# Fitting an antibody to a DUF1413 protein

A tyrosine sits amid lysine and arginine side chains in a loop of the target, a DUF1413 domain-containing protein from Bacillota. That basic loop and a stretch rich in glutamate and aspartate form the site facing our antibody Fv. All structures and binding outcomes here are computed predictions rather than measurements.

Target: MPIVKLTLNDEYYEKLKKMAQAEQKSIQDYIRHTIFQIDTIFTPEEAVKRIREENFEIEDEFELPDVYGEDWTIERGPAGVFGKKFFNYVNAHPDLGIKFKDMGKYGRRAVYRIVKKDD

Starting Fv: VH: QVQLVQSGAEVKKPGSSVKVSCKASGGDFSRYVFNWVRQAPGQGLEWMGGIDANLGRTNYAQKFQGRVTITADKSTSTAYMELSSLRSEDTAVYYCARAPLWKARSTRAFDVWGQGTTVTVSS VL: QSVLTQPPSASGTPGQRVTISCSGSSSNLEDVPVNWYQQLPGTAPKLLIYDDDKRPSGVPDRFSGSKSGTSASLAISGLQSEDEADYYCAARDESLRARVFGGGIKLTVL

This is the structural model for those sequences.
């Protein structure tokens, strides 16, 4: 994981610190949020929201990019992190009616299936 | 069986618009993406755009952005493509084709095609 | 300028095995399925191969597909005169966020 070091004069350092504190973030998290928009639509909860807005039927299959369509703007590295978060989330919430199927033929993207919810 | 039946041939003048219809039968219309693909005489296939028949979300090829409008009518199981500001270069056969909406990408092939609609743009 | 590159023509004789190529890039064929369409003269295209190597119902098993890296191939064994057609590879391109076709290859059966 690369490290970036940035030298700031005291005036700009205090400005950055205040901006980060106002959002209850570390300086590093604030920089990530402001530059890369990490608090975006790429969360398991947002994905589930999008899935529920669709008219899915039992046995329908999807990959995460299918659910986002044109909104799938995430970069490849962060997409892998998000994919793992979503995998863990659906496994922890079987009541959602979403199960992992397999990694697809390329081994890079998880395929999920809509199943009957547990009673 | 599943069929896509397109509207008849059209002859248009430059600067006008054309609207082609694509009526689907034998399937659940809202479970598919309806795509439009054109083929100029002696040329290859060119994707223009498509519509998610469930939510009405559209996606257009950049080349046609601003000139093409794709719509869907669930009540009649019909998709439409309208191309405006026609030029002689728009002379082509226009096909509609469907792909399953909720299959993994590996199964989103255009599995059923309409018969094609010839649009001729001449003065 | 096709995003997917195909030779303009190919030929074979009845009974021969012919291989048709399609070259792409990391934004399409590497991680995205290729589909193949057959277009007989004067007709609409027909799905021939999907998901790199799967045949729809009604497509003879003498048609086969494969993909490795950014290159895809369609093979036709036991070539027949009715196989004379244009063949298109197609895929989604992630950079363009669009579906793309190869330029098409005219197969002539001699």
């Amino acid at each position: 994981m690369p490290i970036v070091k940035l030298t700031l004069n005291d005036e700009y350092y205090e400005k950055l610190k205040k901006m980060a504190q106002a959002e209850q973030k570390s300086i590093q998290d604030y920089i990530r949020h402001t530059i890369f928009q990490i608090d975006t639509i790429f969360t398991p909860e947002e994905a589930v929201k999008r899935i529920r807005e669709e008219n899915f039927e039992i046995e329908d299959e999807f990959e995460l990019p299918d659910v986002y369509g044109e909104d799938w703007t995430i970069e490849r590295g962060p997409a892998g992190v998000f994919g793992k978060k979503f995998f863990n989330y659906v496994n922890a919430h079987p009541d959602l009616g979403i199960k992992f199927k397999d990694m697809g033929k390329y081994g890079r993207r998880a395929v999920y299936r809509i199943v009957k919810k547990d009673d | 069986q599943v069929q896509l039946v397109q509207s008849g041939a059209e002859v248009k003048k430059p600067g006008s618009s054309v609207k082609v219809s694509c009526k689907a039968s034998g399937g659940d219309f809202s479970r598919y993406v309806f795509n439009w693909v054109r083929q100029a005489p002696g040329q290859g296939l060119e994707w223009m755009g498509g519509i998610d028949a469930n939510l009405g979300r559209t996606n257009y090829a950049q080349k046609f952005q601003g000139r093409v409008t794709i719509t869907a009518d669930k009540s009649t199981s019909t998709a439409y493509m309208e191309l405006s500001s026609l030029r002689s270069e728009d002379t082509a056969v226009y096909y509609c084709a469907r792909a399953p909406l909720w299959k993994a990408r590996s199964t989103r092939a255009f599995d059923v095609w309409g018969q094609g609609t010839t649009v001729t743009v001449s003065s | 300028q096709s995003v997917l590159t195909q030779p303009p023509s190919a030929s074979g004789t009845p009974g021969q095995r012919v291989t048709i190529s399609c070259s792409g890039s990391s934004s399409n064929l590497e991680d995205v399925p290729v589909n193949w369409y057959q277009q007989l003269p004067g007709t609409a295209p027909k799905l021939l191969i999907y998901d790199d190597d799967k045949r729809p119902s009604g497509v003879p098993d003498r048609f086969s597909g494969s993909k490795s890296g950014t290159s895809a191939s369609l093979a036709i064994s036991g070539l027949q005169s009715e196989d004379e057609a244009d063949y298109y590879c197609a895929a989604r391109d992630e950079s363009l966020r669009a579906r793309v076709f190869g330029g098409g290859i005219k197969l002539t059966v001699l």

Binder residues are marked HC (heavy chain) or LC (light chain), and unmarked residues belong to the target. Numbering is sequential along each chain, with no antibody scheme applied. Each candidate is built on the incumbent, the best design so far, and its changes carry forward only if it takes over that role.

## Candidate 1

HC R57->G + LC D52->S alters two charged residues: the arginine forms a salt bridge with E54, while the aspartate pairs with K105 and hydrogen-bonds to Y106. Compared with the starting design, this is predicted to reduce affinity sharply. No reliable binding arrangement emerges, plausibly because both the acidic and basic regions lose a partner.

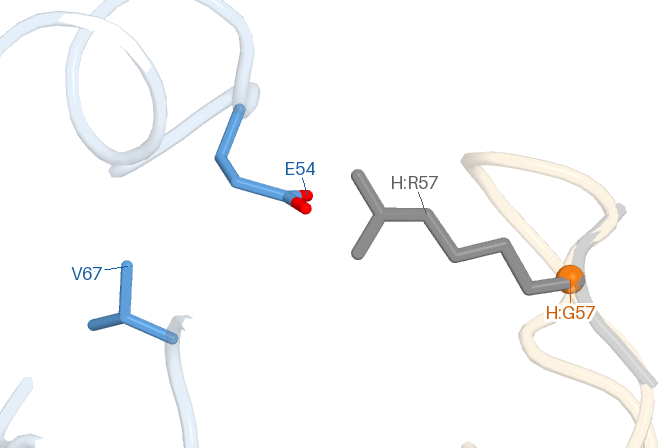
HC R57->G is overlaid on the earlier pose near E54 and V67, with the old side chain gray, the new residue orange and target residues blue. These views use one predicted model apiece and draw its polar contacts as dashes; the text follows the consensus of the predictions, so the two can differ.

## Candidate 2

LC P33->Y + LC D51->W replaces a proline resting on Y106 and an aspartate with a backbone hydrogen bond to K105. In the model, the pair appears roughly neutral. Both rings lie against K105 and the tyrosine bonds to its backbone, so extra contact need not mean improvement.

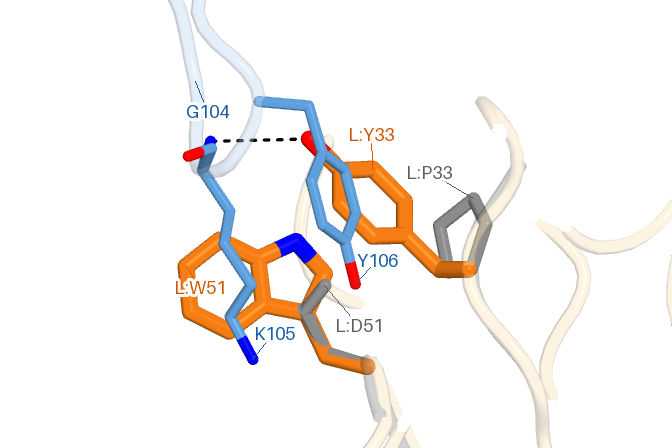
LC P33->Y + LC D51->W is shown with G104, K105 and Y106.

## Candidate 3

In HC W102->F + HC S106->G, the outgoing tryptophan touches E54, F56, D60, F62 and D66 and bonds backbone to backbone with E61. The serine has no consistent partner. The modelled binder holds the target about as firmly. Phenylalanine covers less, but HC K103 takes over the E61 bond and pairs with E63, which may compensate.

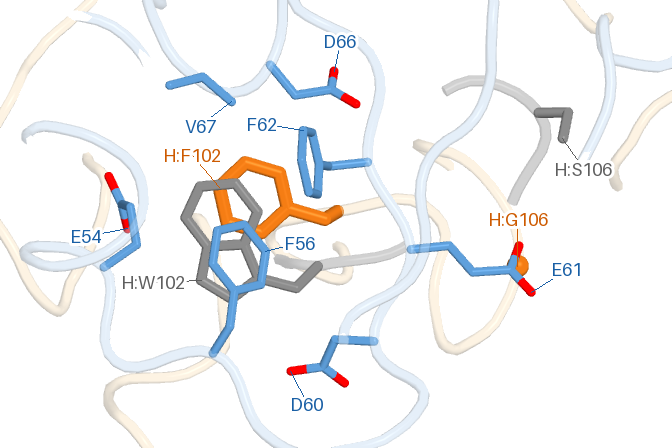
HC W102->F + HC S106->G appears among E54, F56, D60, E61 and F62.

## Candidate 4

HC L55->N + HC L101->R replaces one leucine lying against E54 and another with no lasting contact. Versus the incumbent, it is predicted to bind better, and it takes over.

The binder shifts position. HC N55 hydrogen-bonds to the side chain and backbone of E54, while HC R101 reaches the backbone of target E54 and N55 and pairs with D60. Hydrogen-bond donors probably suit this acidic patch better than leucine does, though neither change is tested alone.

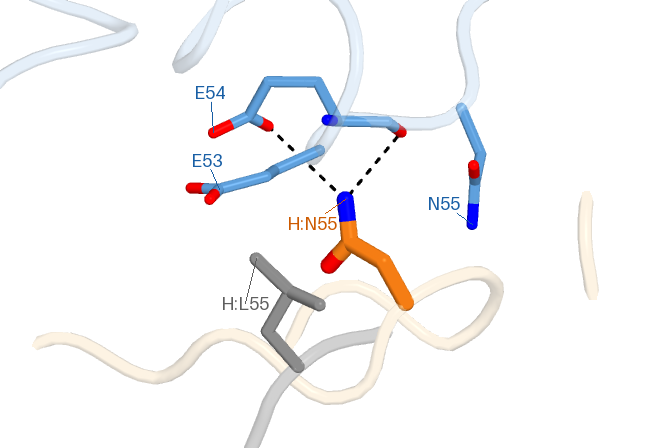
HC L55->N is shown beside target E53, E54 and N55.

## Candidate 5

HC N54->L + LC E94->D changes an asparagine grazing target E54 and N55, and a glutamate that lies against R109 in a salt bridge. This is predicted to reduce affinity. Leucine rests on target N55, and aspartate keeps the bridge without the packing. Its shorter reach may matter, as may a lost bridge between LC E30 and R108.

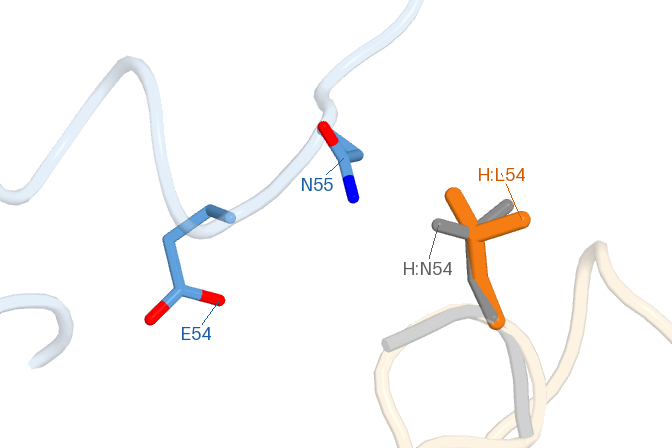
HC N54->L is drawn with target E54 and N55.

## Candidate 6

Before HC R31->K + HC R57->I, the first arginine pairs with E57 and D60, and the second engages E54 and the V67 backbone. The changes appear to compromise modelled binding severely, leaving no trustworthy placement. Lysine preserves charge and isoleucine does not, so suspicion leans toward HC position 57.

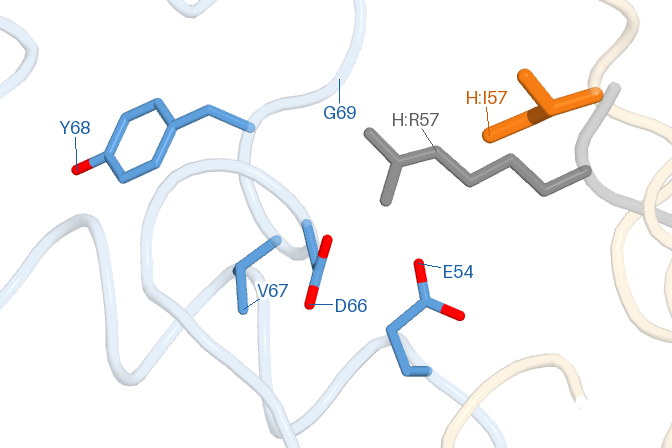
HC R57->I is shown near E54, D66, V67 and Y68.

## Candidate 7

HC R57->T + HC K103->Y exchanges that same E54 partner, along with a lysine bridging to E61 near the like-charged K101. The binder is expected to hold the target far less firmly, and again its placement is uncertain. Every candidate lacking HC R57 fares this way, suggesting an anchoring role, although each carries a second change.

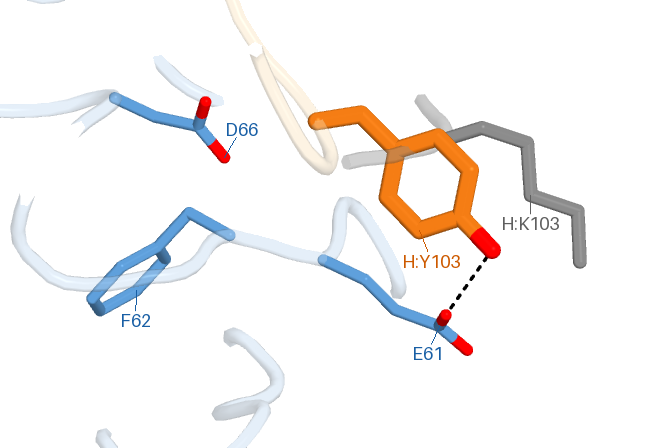
HC K103->Y appears with E61, F62 and D66.

## Candidate 8

HC W102->F + HC S106->G returns in a new setting: the tryptophan now touches D60 and bonds to the E61 backbone, and the serine bonds to E63. Versus the incumbent, predicted binding is far worse.

The binder moves, phenylalanine settles against E54, F56 and D66, and both hydrogen bonds disappear. Unlike in candidate 3, no neighbour picks up the E61 backbone, which may explain why identical changes fare so differently.

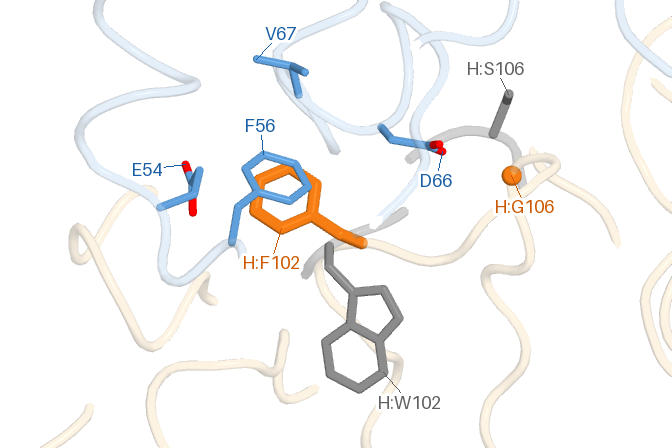
HC W102->F + HC S106->G is shown near E54, F56 and D66, with the old binder overlaid on the new pose.

## Candidate 9

HC D52->A + LC E94->I removes one negative charge close to E54 and another paired with R109. This is predicted to reduce affinity greatly. Alanine finds no regular partner, isoleucine only brushes R109, and the bridge from HC R31 to E57 goes. These losses may outweigh both the relieved repulsion and the new salt bridges elsewhere.

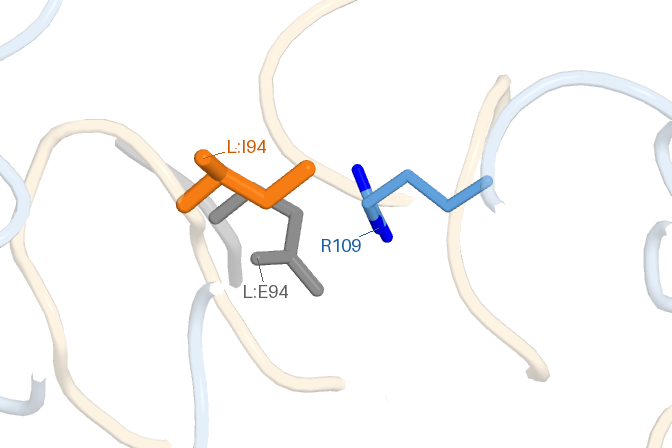
LC E94->I is drawn beside R109.

## Candidate 10

HC W102->H + HC A104->Y + LC R97->D changes the tryptophan at D60 and E61, an alanine against F62 and E63, and an arginine skimming G69, E70 and W72. In the model, the trio appears to compromise binding badly.

Histidine keeps the E61 bond, tyrosine extends to V111, and aspartate engages E70. However, hydrogen bonds from HC R105 to D66 and HC S106 to E63 are lost, perhaps reflecting a disturbed loop.

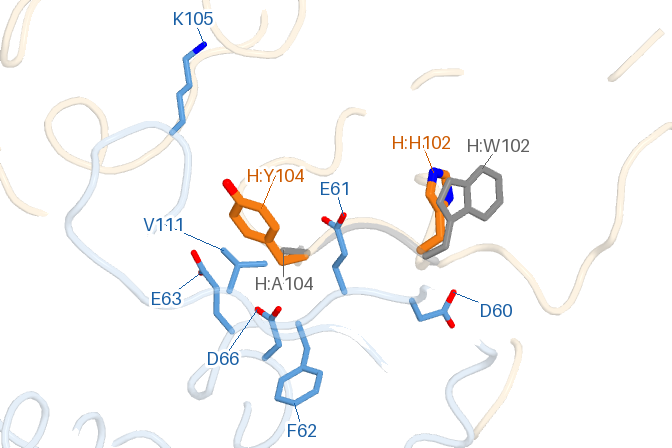
HC W102->H + HC A104->Y appears among D60, E61, F62, E63 and V111.

## Candidate 11

HC W102->N + HC A104->P revisits the two residues lying along D60 through E63. The modelled binder holds the target more firmly and becomes the incumbent.

Asparagine retains the E61 backbone bond, proline fits against E61, F62, E63 and V111, and HC K103 now leans on E61. Proline restricts backbone motion and may steady the loop beside the target strand, but the two contributions cannot be separated.

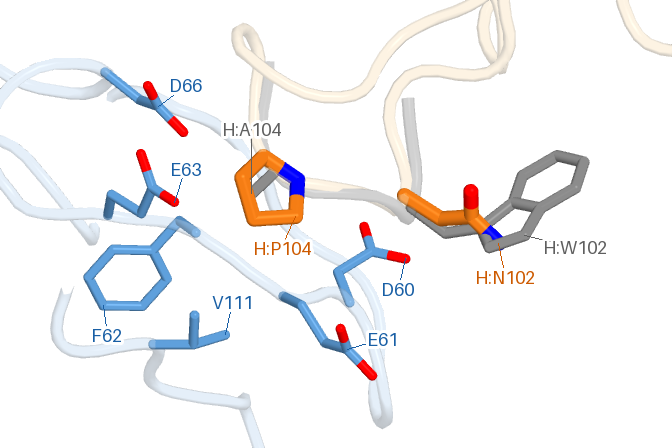
HC W102->N + HC A104->P is shown with D60, E61, F62, E63 and V111.

## Candidate 12

HC R105->V + HC A109->L + LC D31->W replaces an arginine meeting D66 through packing and a backbone bond, an alanine without stable contacts, and an aspartate paired with R108. It is predicted to bind better and becomes the incumbent.

Valine preserves the D66 interactions, which evidently need no positive charge, and leucine stays unengaged. Tryptophan trades the salt bridge for contact with Y106 and R108. These contacts do not reveal which change helps.

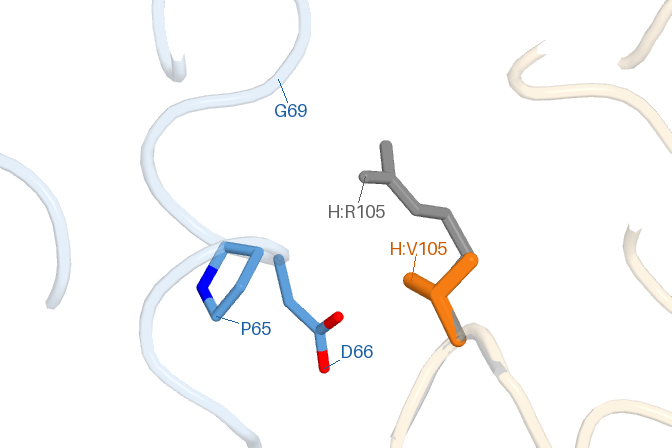
HC R105->V is drawn with P65, D66 and G69.

## Candidate 13

LC W31->D + LC V32->T reverts the tryptophan on Y106 and R108 and changes a valine just reaching Y106. This is predicted to roughly preserve affinity. Aspartate regains the R108 bridge and adds a backbone bond to R109, while threonine remains peripheral. Charge pairing and aromatic packing seem comparably useful here.

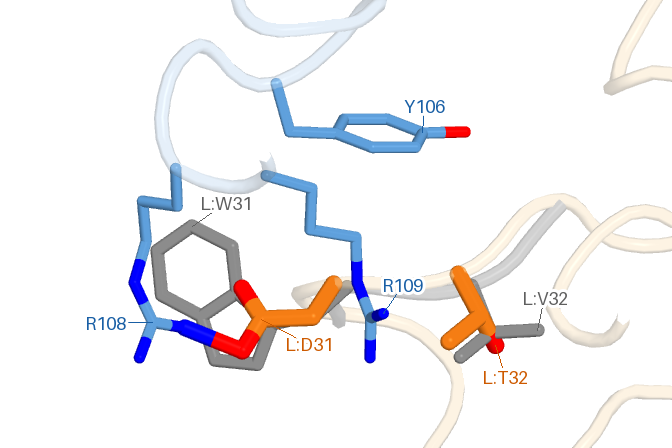
LC W31->D + LC V32->T appears beside Y106, R108 and R109.

## Candidate 14

HC N102->F + LC R97->K changes the E61 backbone partner and an arginine now bonded to the backbones of E70 and W72. The pair appears to compromise computed binding.

Phenylalanine keeps the E61 bond and touches D60, but lysine merely rests on E70, and HC R101 loses its bond to target N55. Arginine's branched tip may span backbone oxygens that lysine cannot, though phenylalanine could share the blame.

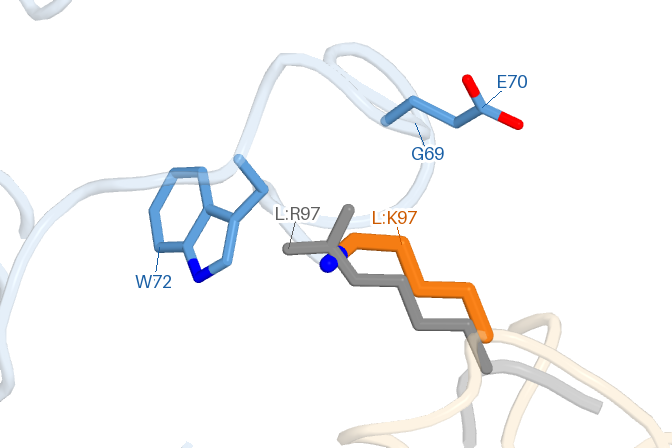
LC R97->K is shown with G69, E70 and W72.

## Candidate 15

HC N54->S + HC N55->S shortens asparagines hydrogen-bonded to target N55 and E54, respectively. The binder is expected to hold the target about as firmly. HC S54 makes a backbone bond to target N55, while HC S55 simply touches E54, so the asparagine bonds look dispensable in this setting.

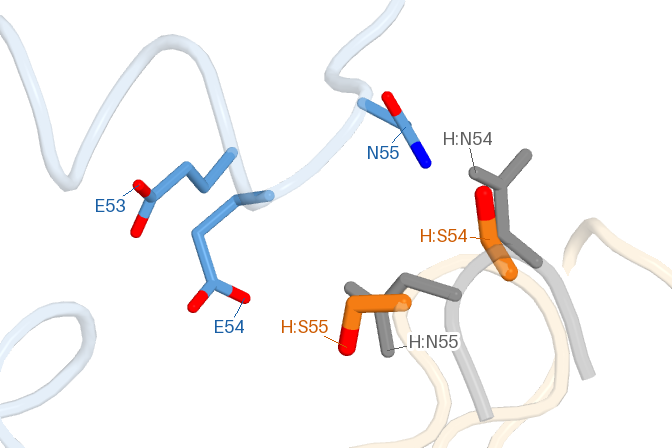
HC N54->S + HC N55->S is drawn near target E53, E54 and N55.

## Candidate 16

HC N55->F + LC D52->W puts rings in place of the asparagine bonded to E54 and the aspartate engaging K105 and Y106. Versus the incumbent, predicted binding is far worse. The rings touch the same partners without the polar bonds, and HC R101 loses its hold on the target backbone. Bulk may be disrupting the surrounding network.

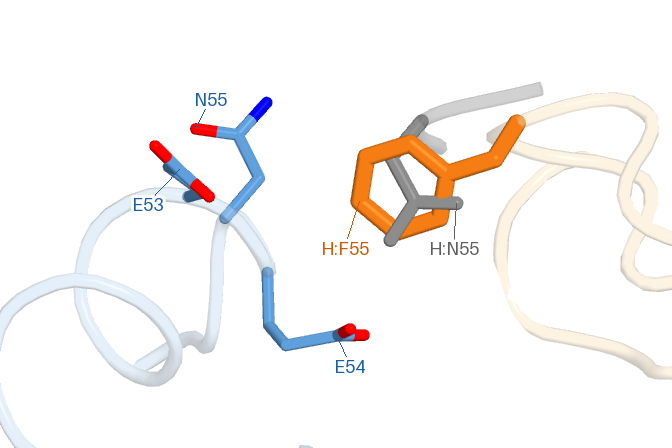
HC N55->F appears beside target E53, E54 and N55.

## What this target wants

The best design is candidate 12, predicted to bind far better than the start, with a confidently modelled interface. It carries HC L55->N + HC L101->R + HC W102->N + HC A104->P + HC R105->V + HC A109->L + LC D31->W.

Final Fv: VH: QVQLVQSGAEVKKPGSSVKVSCKASGGDFSRYVFNWVRQAPGQGLEWMGGIDANNGRTNYAQKFQGRVTITADKSTSTAYMELSSLRSEDTAVYYCARAPRNKPVSTRLFDVWGQGTTVTVSS VL: QSVLTQPPSASGTPGQRVTISCSGSSSNLEWVPVNWYQQLPGTAPKLLIYDDDKRPSGVPDRFSGSKSGTSASLAISGLQSEDEADYYCAARDESLRARVFGGGIKLTVL

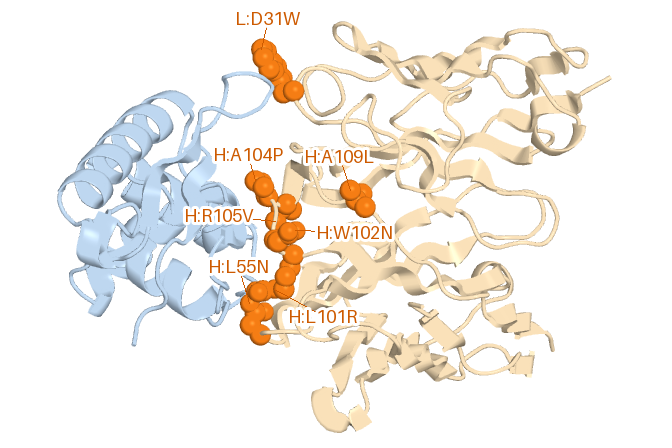
The final complex shows the target in pale blue, the binder in pale orange and side chains differing from the start as orange spheres.

Along the acidic stretch, the predictions favor positive charges and hydrogen-bond donors: HC R57 at E54, HC R31 at D60, HC K103 at E61, and HC R101 and LC R97 on the target backbone. Small polar residues suit HC positions 54 and 55. From E61 to D66, they favor compact HC N102, P104 and V105, which supply backbone bonds and close packing.

At the basic loop, they favor acidic LC D52 and LC E94 opposite K105 and R109, while LC position 31 appears to accept tryptophan or aspartate.

The predictions argue against replacing HC R57, making those acidic partners hydrophobic, or putting large hydrophobic residues at HC positions 54 and 55. Because every candidate combines changes, each single-position preference remains an inference.